# Minibinder against an HTH araC/xylS-type domain-containing protein: mutant notes

Target, an HTH araC/xylS-type domain-containing protein from Pseudomonadota: MNAAIQAIHAEPEQRWTVNLLARRVGMSRSTLALRFKQKVGMGPLAYVLRWRMQLASRELRRHQGSISSIAQALGYDSDSAFSNAFKRVMACSPREYRLRQAAVASVA

Starting binder, a 72-residue minibinder and the first working design: MVEEFRRVYEEKRRRKREAGGEIFRFLQETEGSLSPEERARFSELEDHLFDGLKEFTEAKRRLEAAEEAAAQ

This is the structural model for those sequences.
Amino acid sequence: MNAAIQAIHAEPEQRWTVNLLARRVGMSRSTLALRFKQKVGMGPLAYVLRWRMQLASRELRRHQGSISSIAQALGYDSDSAFSNAFKRVMACSPREYRLRQAAVASVA
Amino acid sequence: MVEEFRRVYEEKRRRKREAGGEIFRFLQETEGSLSPEERARFSELEDHLFDGLKEFTEAKRRLEAAEEAAAQ
Repeated sequence: MNAAIQAIHAEPEQRWTVNLLARRVGMSRSTLALRFKQKVGMGPLAYVLRWRMQLASRELRRHQGSISSIAQALGYDSDSAFSNAFKRVMACSPREYRLRQAAVASVA
Repeated sequence: MVEEFRRVYEEKRRRKREAGGEIFRFLQETEGSLSPEERARFSELEDHLFDGLKEFTEAKRRLEAAEEAAAQ
């Protein structure tokens, strides 16, 4: 189980499936899904999404880099795929998030 | 040369994986919510990993371009 969590942290850009992750760690798909949810509290692909969005959020706060470069680094095929995923998790677009963080930094 | 681009790609892949390993070990060693010091350390690890992701992505792009050129 620790090997699965470690793989997700080290390769957030990887096009993970439950099948690929299970093969990487030598488990059946059903065993991995069950044990991962028991230990982590969510499914492995949900964890990948949350990890990607946490990294994206940190990078948006840190750099002036383009939305496109962040999306590419996290393994998204398009800016819109990234933006949709980000909105789902963060409840605003990456551009809106960055603008809000820049406004906060200026006041502070 | 494709060989040089592949060596750089493999180096960046290794460094990215090391950064992820550091995050995993950090999270294994911490329990419950993070103290301000632990939060600051975690942010440093996140930054290090993301820097590695950007370098890996660029190295991969360059290797793929070199492989495409060599195949023509």

Everything below is computed, not measured: the structures are models, and each effect on binding is a call based on how a structure prediction model judged the interface.

## 1. p.Ile23Met, p.Glu46His and p.Asp47Trp

Binding after p.Ile23Met, p.Glu46His and p.Asp47Trp together was predicted to be far weaker, so the starting design was kept. In that design, Ile23 on the binder's first helix packed against the target's His9 and Trp51. On the second helix, Glu46 hydrogen-bonded to the target's Gln54 and lay against its Leu55, while Asp47 formed salt bridges with the target's Arg58 and Arg62. The mutant could not be placed reliably, so its new contacts are unknown. A likely factor was the loss of two acidic side chains facing a basic patch, though the three replacements cannot be separated.

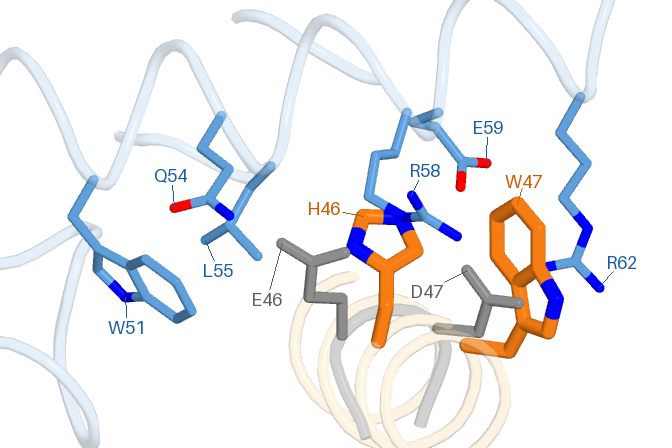
Close-up of p.Glu46His and p.Asp47Trp with target residues Trp51, Gln54, Leu55, Arg58, Glu59 and Arg62; the old side chains are gray, the new ones orange and the target's residues blue. These views use one predicted model apiece and draw its polar contacts as dashes; only those that persist from model to model count as bonds in the text.

## 2. p.Ser43Asp

The p.Ser43Asp variant of the binder was predicted to engage the target about as strongly as the working design did, and it was not carried forward. Ser43 sits on the second helix, where it made only slight contact with the target's Arg58. Asp43 lay more fully against that arginine. An acidic side chain suits a basic neighbor in principle, but no salt bridge appeared in the model, which may be why the extra contact brought no predicted gain.

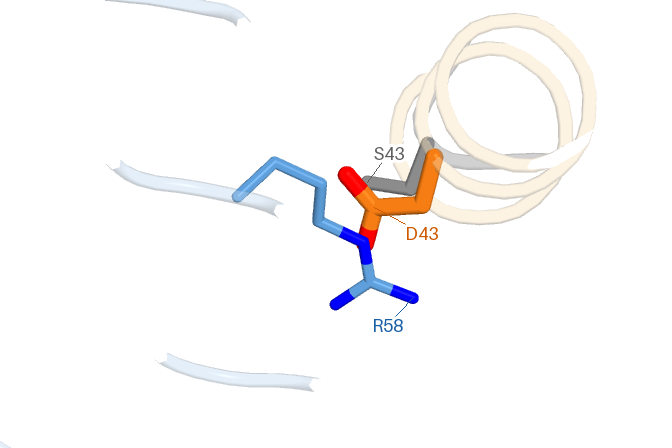
Close-up of p.Ser43Asp beside target residue Arg58.

## 3. p.Ile23Val

Entry type: variant. Change: p.Ile23Val. Predicted verdict: about neutral for binding. The working design stayed as it was. This replacement trimmed the hydrophobic side chain on the first helix. Ile23 had touched both His9 and Trp51 of the target; Val23 kept Trp51 and lost His9. The shorter side chain was still nonpolar, and keeping the tryptophan contact was probably enough to hold the prediction level.

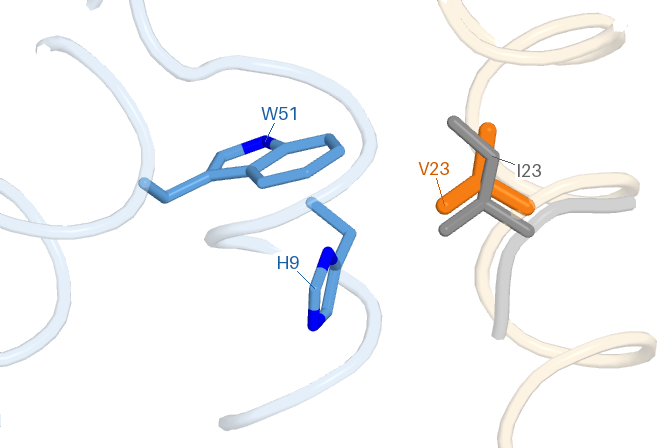
Close-up of p.Ile23Val with target residues His9 and Trp51.

## 4. p.Glu46Val, p.Lys54His and p.Phe56Val

Binding after p.Glu46Val, p.Lys54His and p.Phe56Val together was predicted to be far weaker, and the working design was retained. All three positions lie on the second helix. Before the change, Glu46 hydrogen-bonded to the target's Gln54, Lys54 formed a salt bridge with the target's Glu59, and Phe56 packed on the target's Glu13. The model gave no dependable position for the mutant. Valine cannot replace the polar contact of Glu46, and histidine is a weaker partner for an acid than lysine, so lost polar pairing may have contributed. The share of each replacement is unknown.

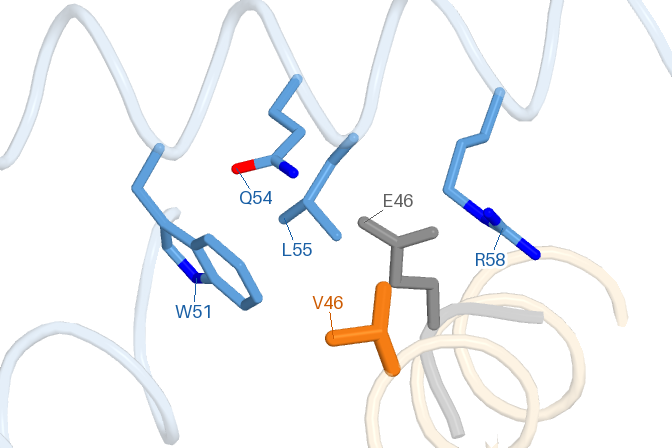
Close-up of p.Glu46Val with target residues Trp51, Gln54, Leu55 and Arg58.

## 5. p.Ile23Arg

The p.Ile23Arg variant of the binder was predicted to engage the target far less strongly than the working design did, and it was dropped. This was a single replacement, so the predicted loss belongs to position 23 alone. Ile23 had offered a nonpolar surface to the target's His9 and Trp51. Arginine is longer and charged, and probably fitted poorly where a compact hydrophobic side chain had been. The predicted pose was too uncertain to show what Arg23 touched instead.

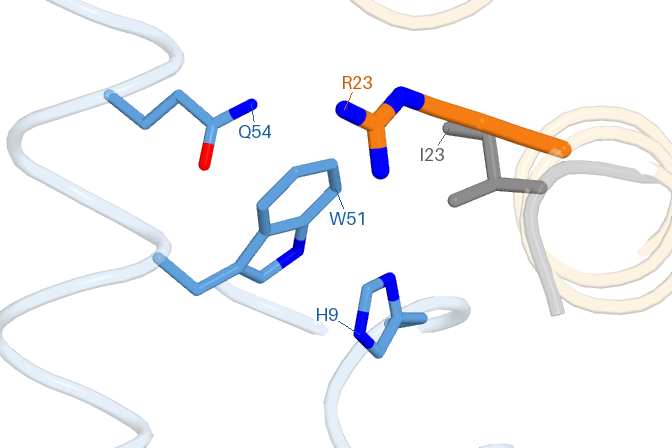
Close-up of p.Ile23Arg with target residues His9, Trp51 and Gln54.

## 6. p.Ile23Val, p.Phe24Asp and p.Leu27Ala

Entry type: variant. Change: p.Ile23Val, p.Phe24Asp and p.Leu27Ala. Predicted verdict: about neutral for binding. The working design did not change. All three replacements were on the first helix. Phe24 had packed on the target's Asn2, Ile5 and Gln6; Asp24 instead touched Gln6 and His9 and hydrogen-bonded to His9. Val23 kept Trp51, and Ala27, like Leu27 before it, only grazed His9. Elsewhere, binder Leu49 lost its contact with the target's Trp51. The new hydrogen bond may have offset the lost hydrophobic contact, but the combination does not prove it.

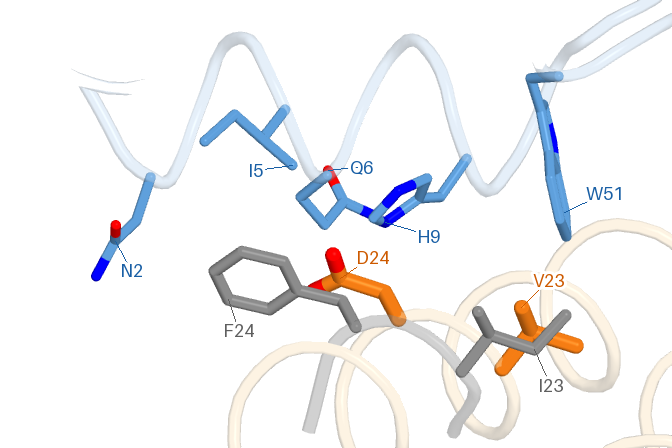
Close-up of p.Phe24Asp and p.Ile23Val with target residues Asn2, Ile5, Gln6, His9 and Trp51.

## 7. p.Phe24Tyr

Binding after p.Phe24Tyr was predicted to be about the same, so the working design still carried Phe24. Tyrosine kept the aromatic ring and its packing on the target's Asn2, Ile5 and Gln6, and added a hydrogen bond to Asn2. Away from the site, binder Lys16 no longer packed on the target's Glu13. That loss may have canceled the gain, but the contacts do not settle why the result was level.

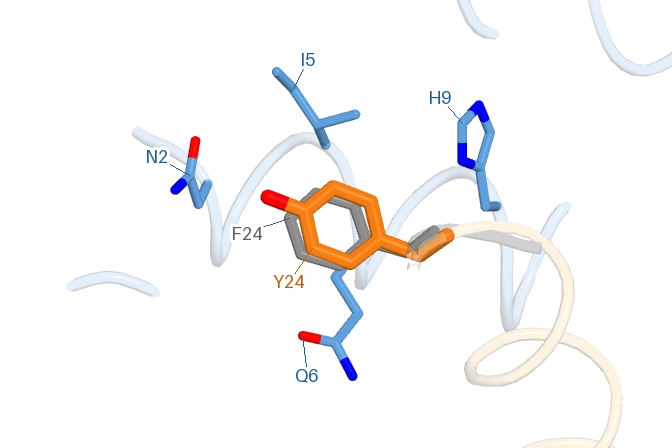
Close-up of p.Phe24Tyr with target residues Asn2, Ile5, Gln6 and His9.

## 8. p.Lys16Tyr, p.Ile23Phe and p.Phe24Val

The variant of the binder with p.Lys16Tyr, p.Ile23Phe and p.Phe24Val was predicted to engage the target far less strongly than the working design did, and it was rejected. Lys16, on the first helix, had formed a salt bridge with the target's Glu13, which uncharged tyrosine cannot do. Ile23 became a bulkier aromatic, and Phe24 a much smaller side chain with less surface for the target's Asn2, Ile5 and Gln6. The lost charge pair is one plausible cause among three, since the mutant had no trustworthy pose.

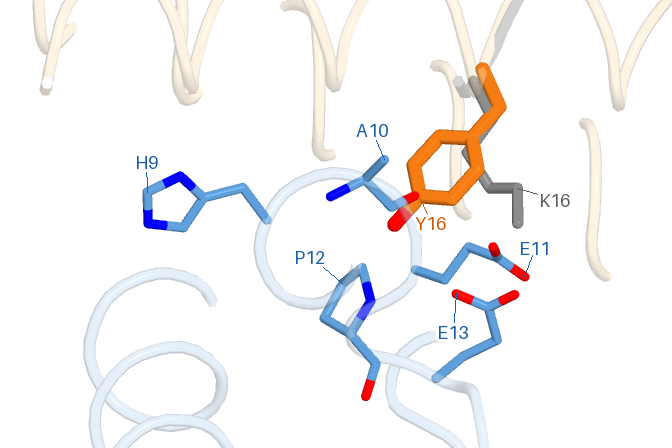
Close-up of p.Lys16Tyr, laid onto the earlier design's pose, with target residues His9, Ala10, Glu11, Pro12 and Glu13.

## 9. p.Phe24His

Entry type: variant. Change: p.Phe24His. Predicted verdict: stabilizing for binding. This mutant became the new working design. His24 hydrogen-bonded to both Asn2 and His9 of the target while still packing on Ile5, Gln6 and His9. Binder Leu27, one turn further along the helix, now also packed on His9. Tyr24 had gained a hydrogen bond only to Asn2, and Asp24 only to His9. Histidine's advantage was probably that it made both polar contacts and kept a ring against the target.

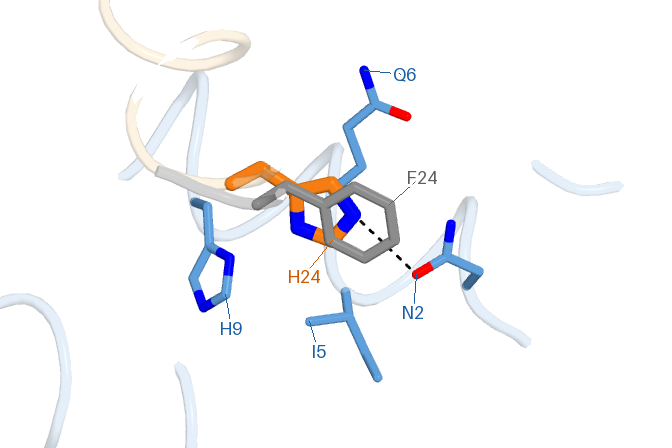
Close-up of p.Phe24His with target residues Asn2, Ile5, Gln6 and His9.

## 10. p.Gln28Glu, p.Glu46Leu and p.Phe50Met

Binding after p.Gln28Glu, p.Glu46Leu and p.Phe50Met together was predicted to be weaker, so the design with His24 was kept. Glu28 preserved the hydrogen bond that Gln28 had made to the target's Asn2. Leu46 packed on Trp51, Gln54, Leu55 and Arg58 of the target, but gave up the hydrogen bond to Gln54. Met50 kept Glu59, Ile70 and Leu74 and lost Leu55 and Ala73. Leucine's inability to pair with polar Gln54 may have mattered more than its added packing, though the replacements were not tested apart.

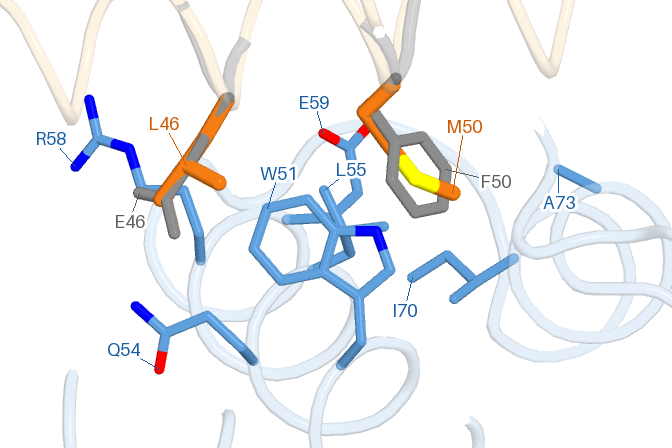
Close-up of p.Phe50Met and p.Glu46Leu with target residues Trp51, Gln54, Leu55, Arg58, Glu59, Ile70 and Ala73.

## 11. p.Ser43Asp, p.Phe50Met and p.Thr57Ala

The variant of the binder with p.Ser43Asp, p.Phe50Met and p.Thr57Ala was predicted to engage the target about as strongly as the working design did, and it was not adopted. Asp43 packed on the target's Arg58. Met50 retained Leu55, Glu59 and Leu74 but left Ile70 and Ala73. Thr57 had packed on the target's Gln72, and the smaller Ala57 hardly reached it. Binder Leu53 picked up a contact with the target's Ala73, which may have made up for part of what was lost.

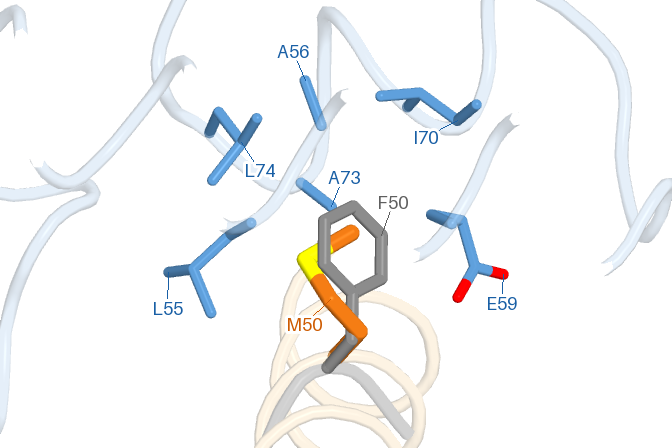
Close-up of p.Phe50Met with target residues Leu55, Ala56, Glu59, Ile70, Ala73 and Leu74.

## 12. p.Ile23Val, p.Phe50Met and p.Phe56Gln

Entry type: variant. Change: p.Ile23Val, p.Phe50Met and p.Phe56Gln. Predicted verdict: stabilizing for binding. All three replacements entered the working design. Val23 still packed on the target's Trp51, and Met50 held Leu55, Glu59 and Leu74. Gln56 exchanged the packing of Phe56 on the target's Glu13 for a hydrogen bond to it. The side chain of binder Lys16 also gained a hydrogen bond to the backbone of the target's Ala10. A polar side chain beside an acid is a reasonable source of the gain, but p.Phe56Gln was never tried alone, so the credit stays shared.

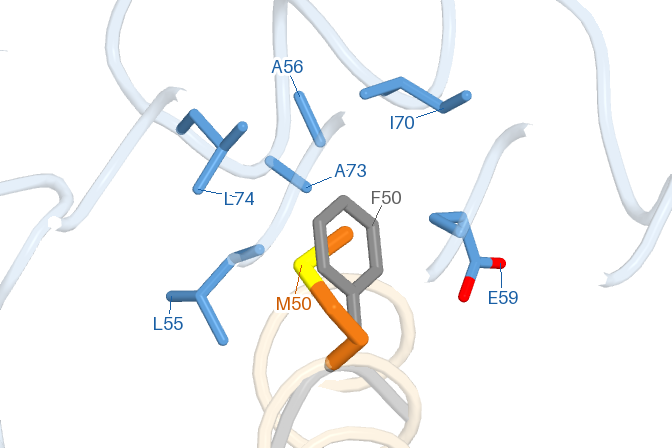
Close-up of p.Phe50Met with target residues Leu55, Ala56, Glu59, Ile70, Ala73 and Leu74.

## 13. p.Val23Ile, p.Asp47Phe and p.Gln56Phe

Binding after p.Val23Ile, p.Asp47Phe and p.Gln56Phe together was predicted to be weaker, and the working design was left alone. Ile23 packed on the target's Trp51, as Val23 had. Phe47 lay against the target's Arg58 and Arg62 but could not form the salt bridges of Asp47. Phe56 packed on the target's Glu13 without the hydrogen bond of Gln56, and Lys16 lost its bond to the backbone of Ala10. Binder Glu46 gained a salt bridge with Arg58. The missing charge at position 47 probably contributed, but the replacements came as a set.

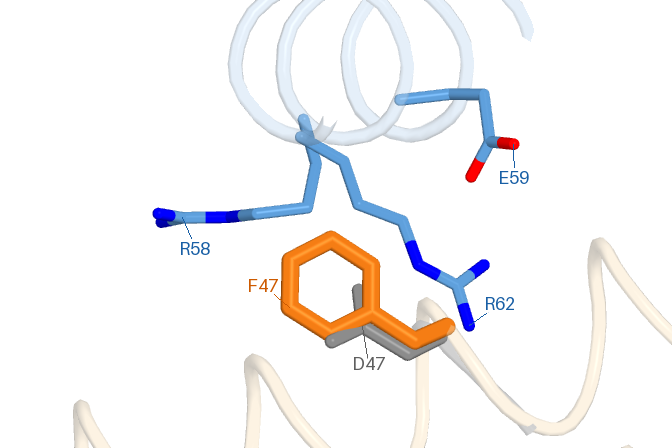
Close-up of p.Asp47Phe with target residues Arg58, Glu59 and Arg62.

## 14. p.His24Phe, p.Leu27Ile and p.Asp47Gln

The variant of the binder with p.His24Phe, p.Leu27Ile and p.Asp47Gln was predicted to engage the target far less strongly than the working design did, and it was discarded. Phe24 packed on Asn2, Ile5 and Gln6 but lost the hydrogen bonds of His24 to Asn2 and His9. Ile27 kept its contact with His9. Gln47 still touched the target's Arg62, but being uncharged it formed no salt bridge with Arg58 or Arg62. Fewer polar and charged contacts fit the predicted drop, without showing which replacement did most.

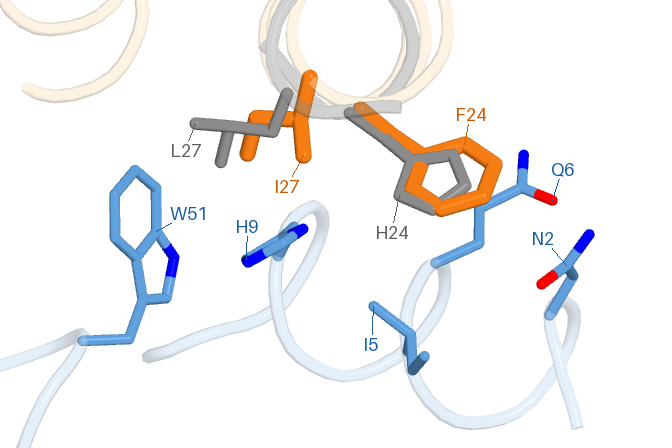
Close-up of p.His24Phe and p.Leu27Ile with target residues Asn2, Ile5, Gln6, His9 and Trp51.

## 15. p.Leu49Met

Entry type: variant. Change: p.Leu49Met. Predicted verdict: about neutral for binding. Leu49 stayed in the working design. On the second helix, Leu49 had packed on Trp51 and Leu55 of the target. Met49 kept Leu55 and exchanged Trp51 for Ala10 and Pro12, while binder Phe42 also lost Trp51. One nonpolar side chain replaced another, and the new contacts probably balanced the old.

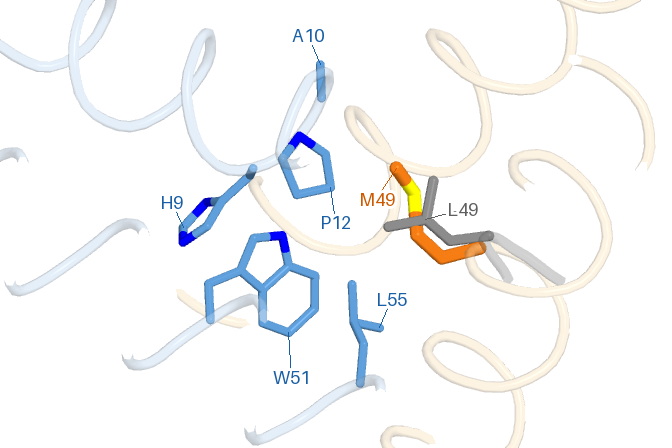
Close-up of p.Leu49Met with target residues His9, Ala10, Pro12, Trp51 and Leu55.

## 16. p.Ser43Leu, p.Glu46Asp and p.Arg61Leu

Binding after p.Ser43Leu, p.Glu46Asp and p.Arg61Leu together was predicted to be far weaker, so the working design stood. Ser43 had packed on the target's Arg58, Glu46 had hydrogen-bonded to Gln54, and Arg61 had only brushed Gln72. Asp46 kept the negative charge on a shorter side chain, which may have reached Gln54 less well. With no credible pose for the mutant, that remains a guess, and the other two replacements may matter as much.

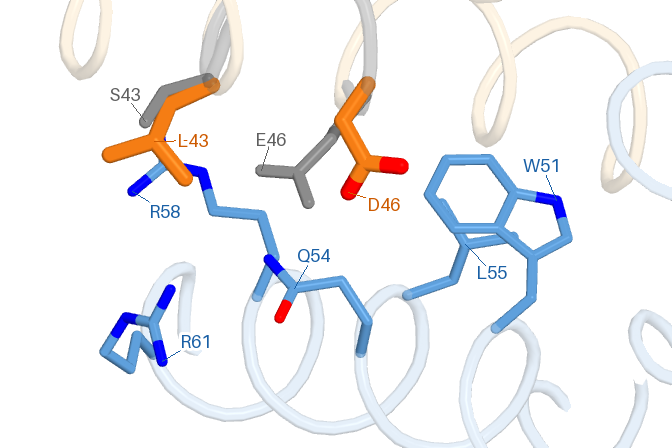
Close-up of p.Glu46Asp and p.Ser43Leu, laid onto the earlier design's pose, with target residues Trp51, Gln54, Leu55, Arg58 and Arg61.

## 17. p.Gly20Val, p.Val23Tyr and p.Leu49Lys

The variant of the binder with p.Gly20Val, p.Val23Tyr and p.Leu49Lys was predicted to engage the target far less strongly than the working design did, and it was not kept. Gly20 had sat lightly against the target's His9 and Ala10, Val23 had packed on Trp51, and Leu49 on Trp51 and Leu55. Lysine put a charge where a nonpolar side chain had met nonpolar residues, a likely but unisolated cause. The model offered no firm view of the new contacts.

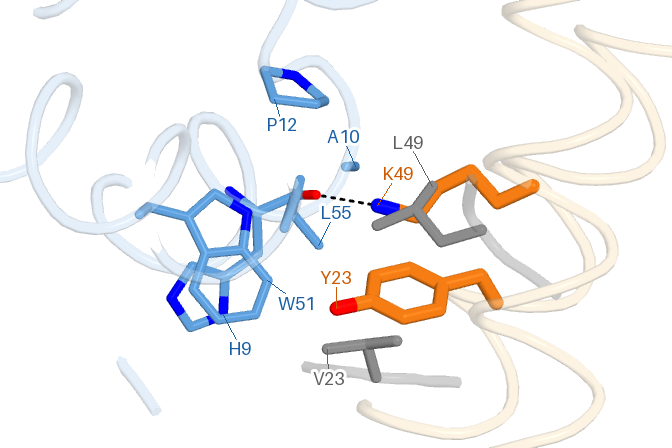
Close-up of p.Leu49Lys and p.Val23Tyr with target residues His9, Ala10, Pro12, Trp51 and Leu55.

## Final design and what this target wants

The best design overall was the mutant from trial 12, which carried p.Ile23Val, p.Phe24His, p.Phe50Met and p.Phe56Gln relative to the start. Its predicted binding was better than the starting design's.

Final binder: MVEEFRRVYEEKRRRKREAGGEVHRFLQETEGSLSPEERARFSELEDHLMDGLKEQTEAKRRLEAAEEAAAQ

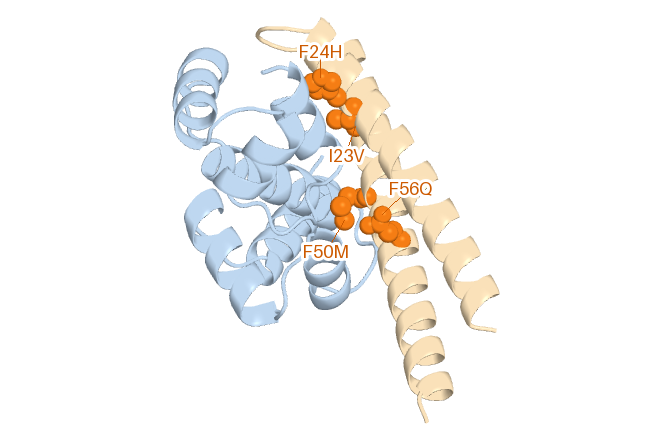
The whole final complex, with the target pale blue, the binder pale orange and the side chains that differ from the start shown as orange spheres.

The predictions favor a binder that reads this surface in three parts.

Near the target's Asn2 and His9, position 24 did best with histidine, which combined packing with hydrogen bonds to both. Tyrosine was no better than phenylalanine.

Around the target's Trp51 and Leu55, the predictions favor compact nonpolar side chains. Valine and isoleucine were about equal at position 23, whereas arginine there was strongly unfavorable by itself. Methionine, phenylalanine and tyrosine at 23 appeared only in losing combinations. Position 49 accepted leucine or methionine, and lysine there came with a large predicted loss in a group. Position 50 tolerated methionine in place of phenylalanine in some combinations.

Facing the target's Arg58 and Arg62, Asp47 is best kept acidic: every set that replaced it was predicted to do worse. Glu46 followed the same pattern, and even aspartate there fell in a losing set. At the target's acidic residues, Lys16 and Lys54 paired with Glu13 and Glu59, and sets that removed either lysine fared much worse. Gln56, which hydrogen-bonded to Glu13, belonged to a winning set.

The things to avoid are charge against the Trp51 surface and the loss of charged partners opposite the arginines and glutamates. Where replacements were made together, these remain leads to test one at a time.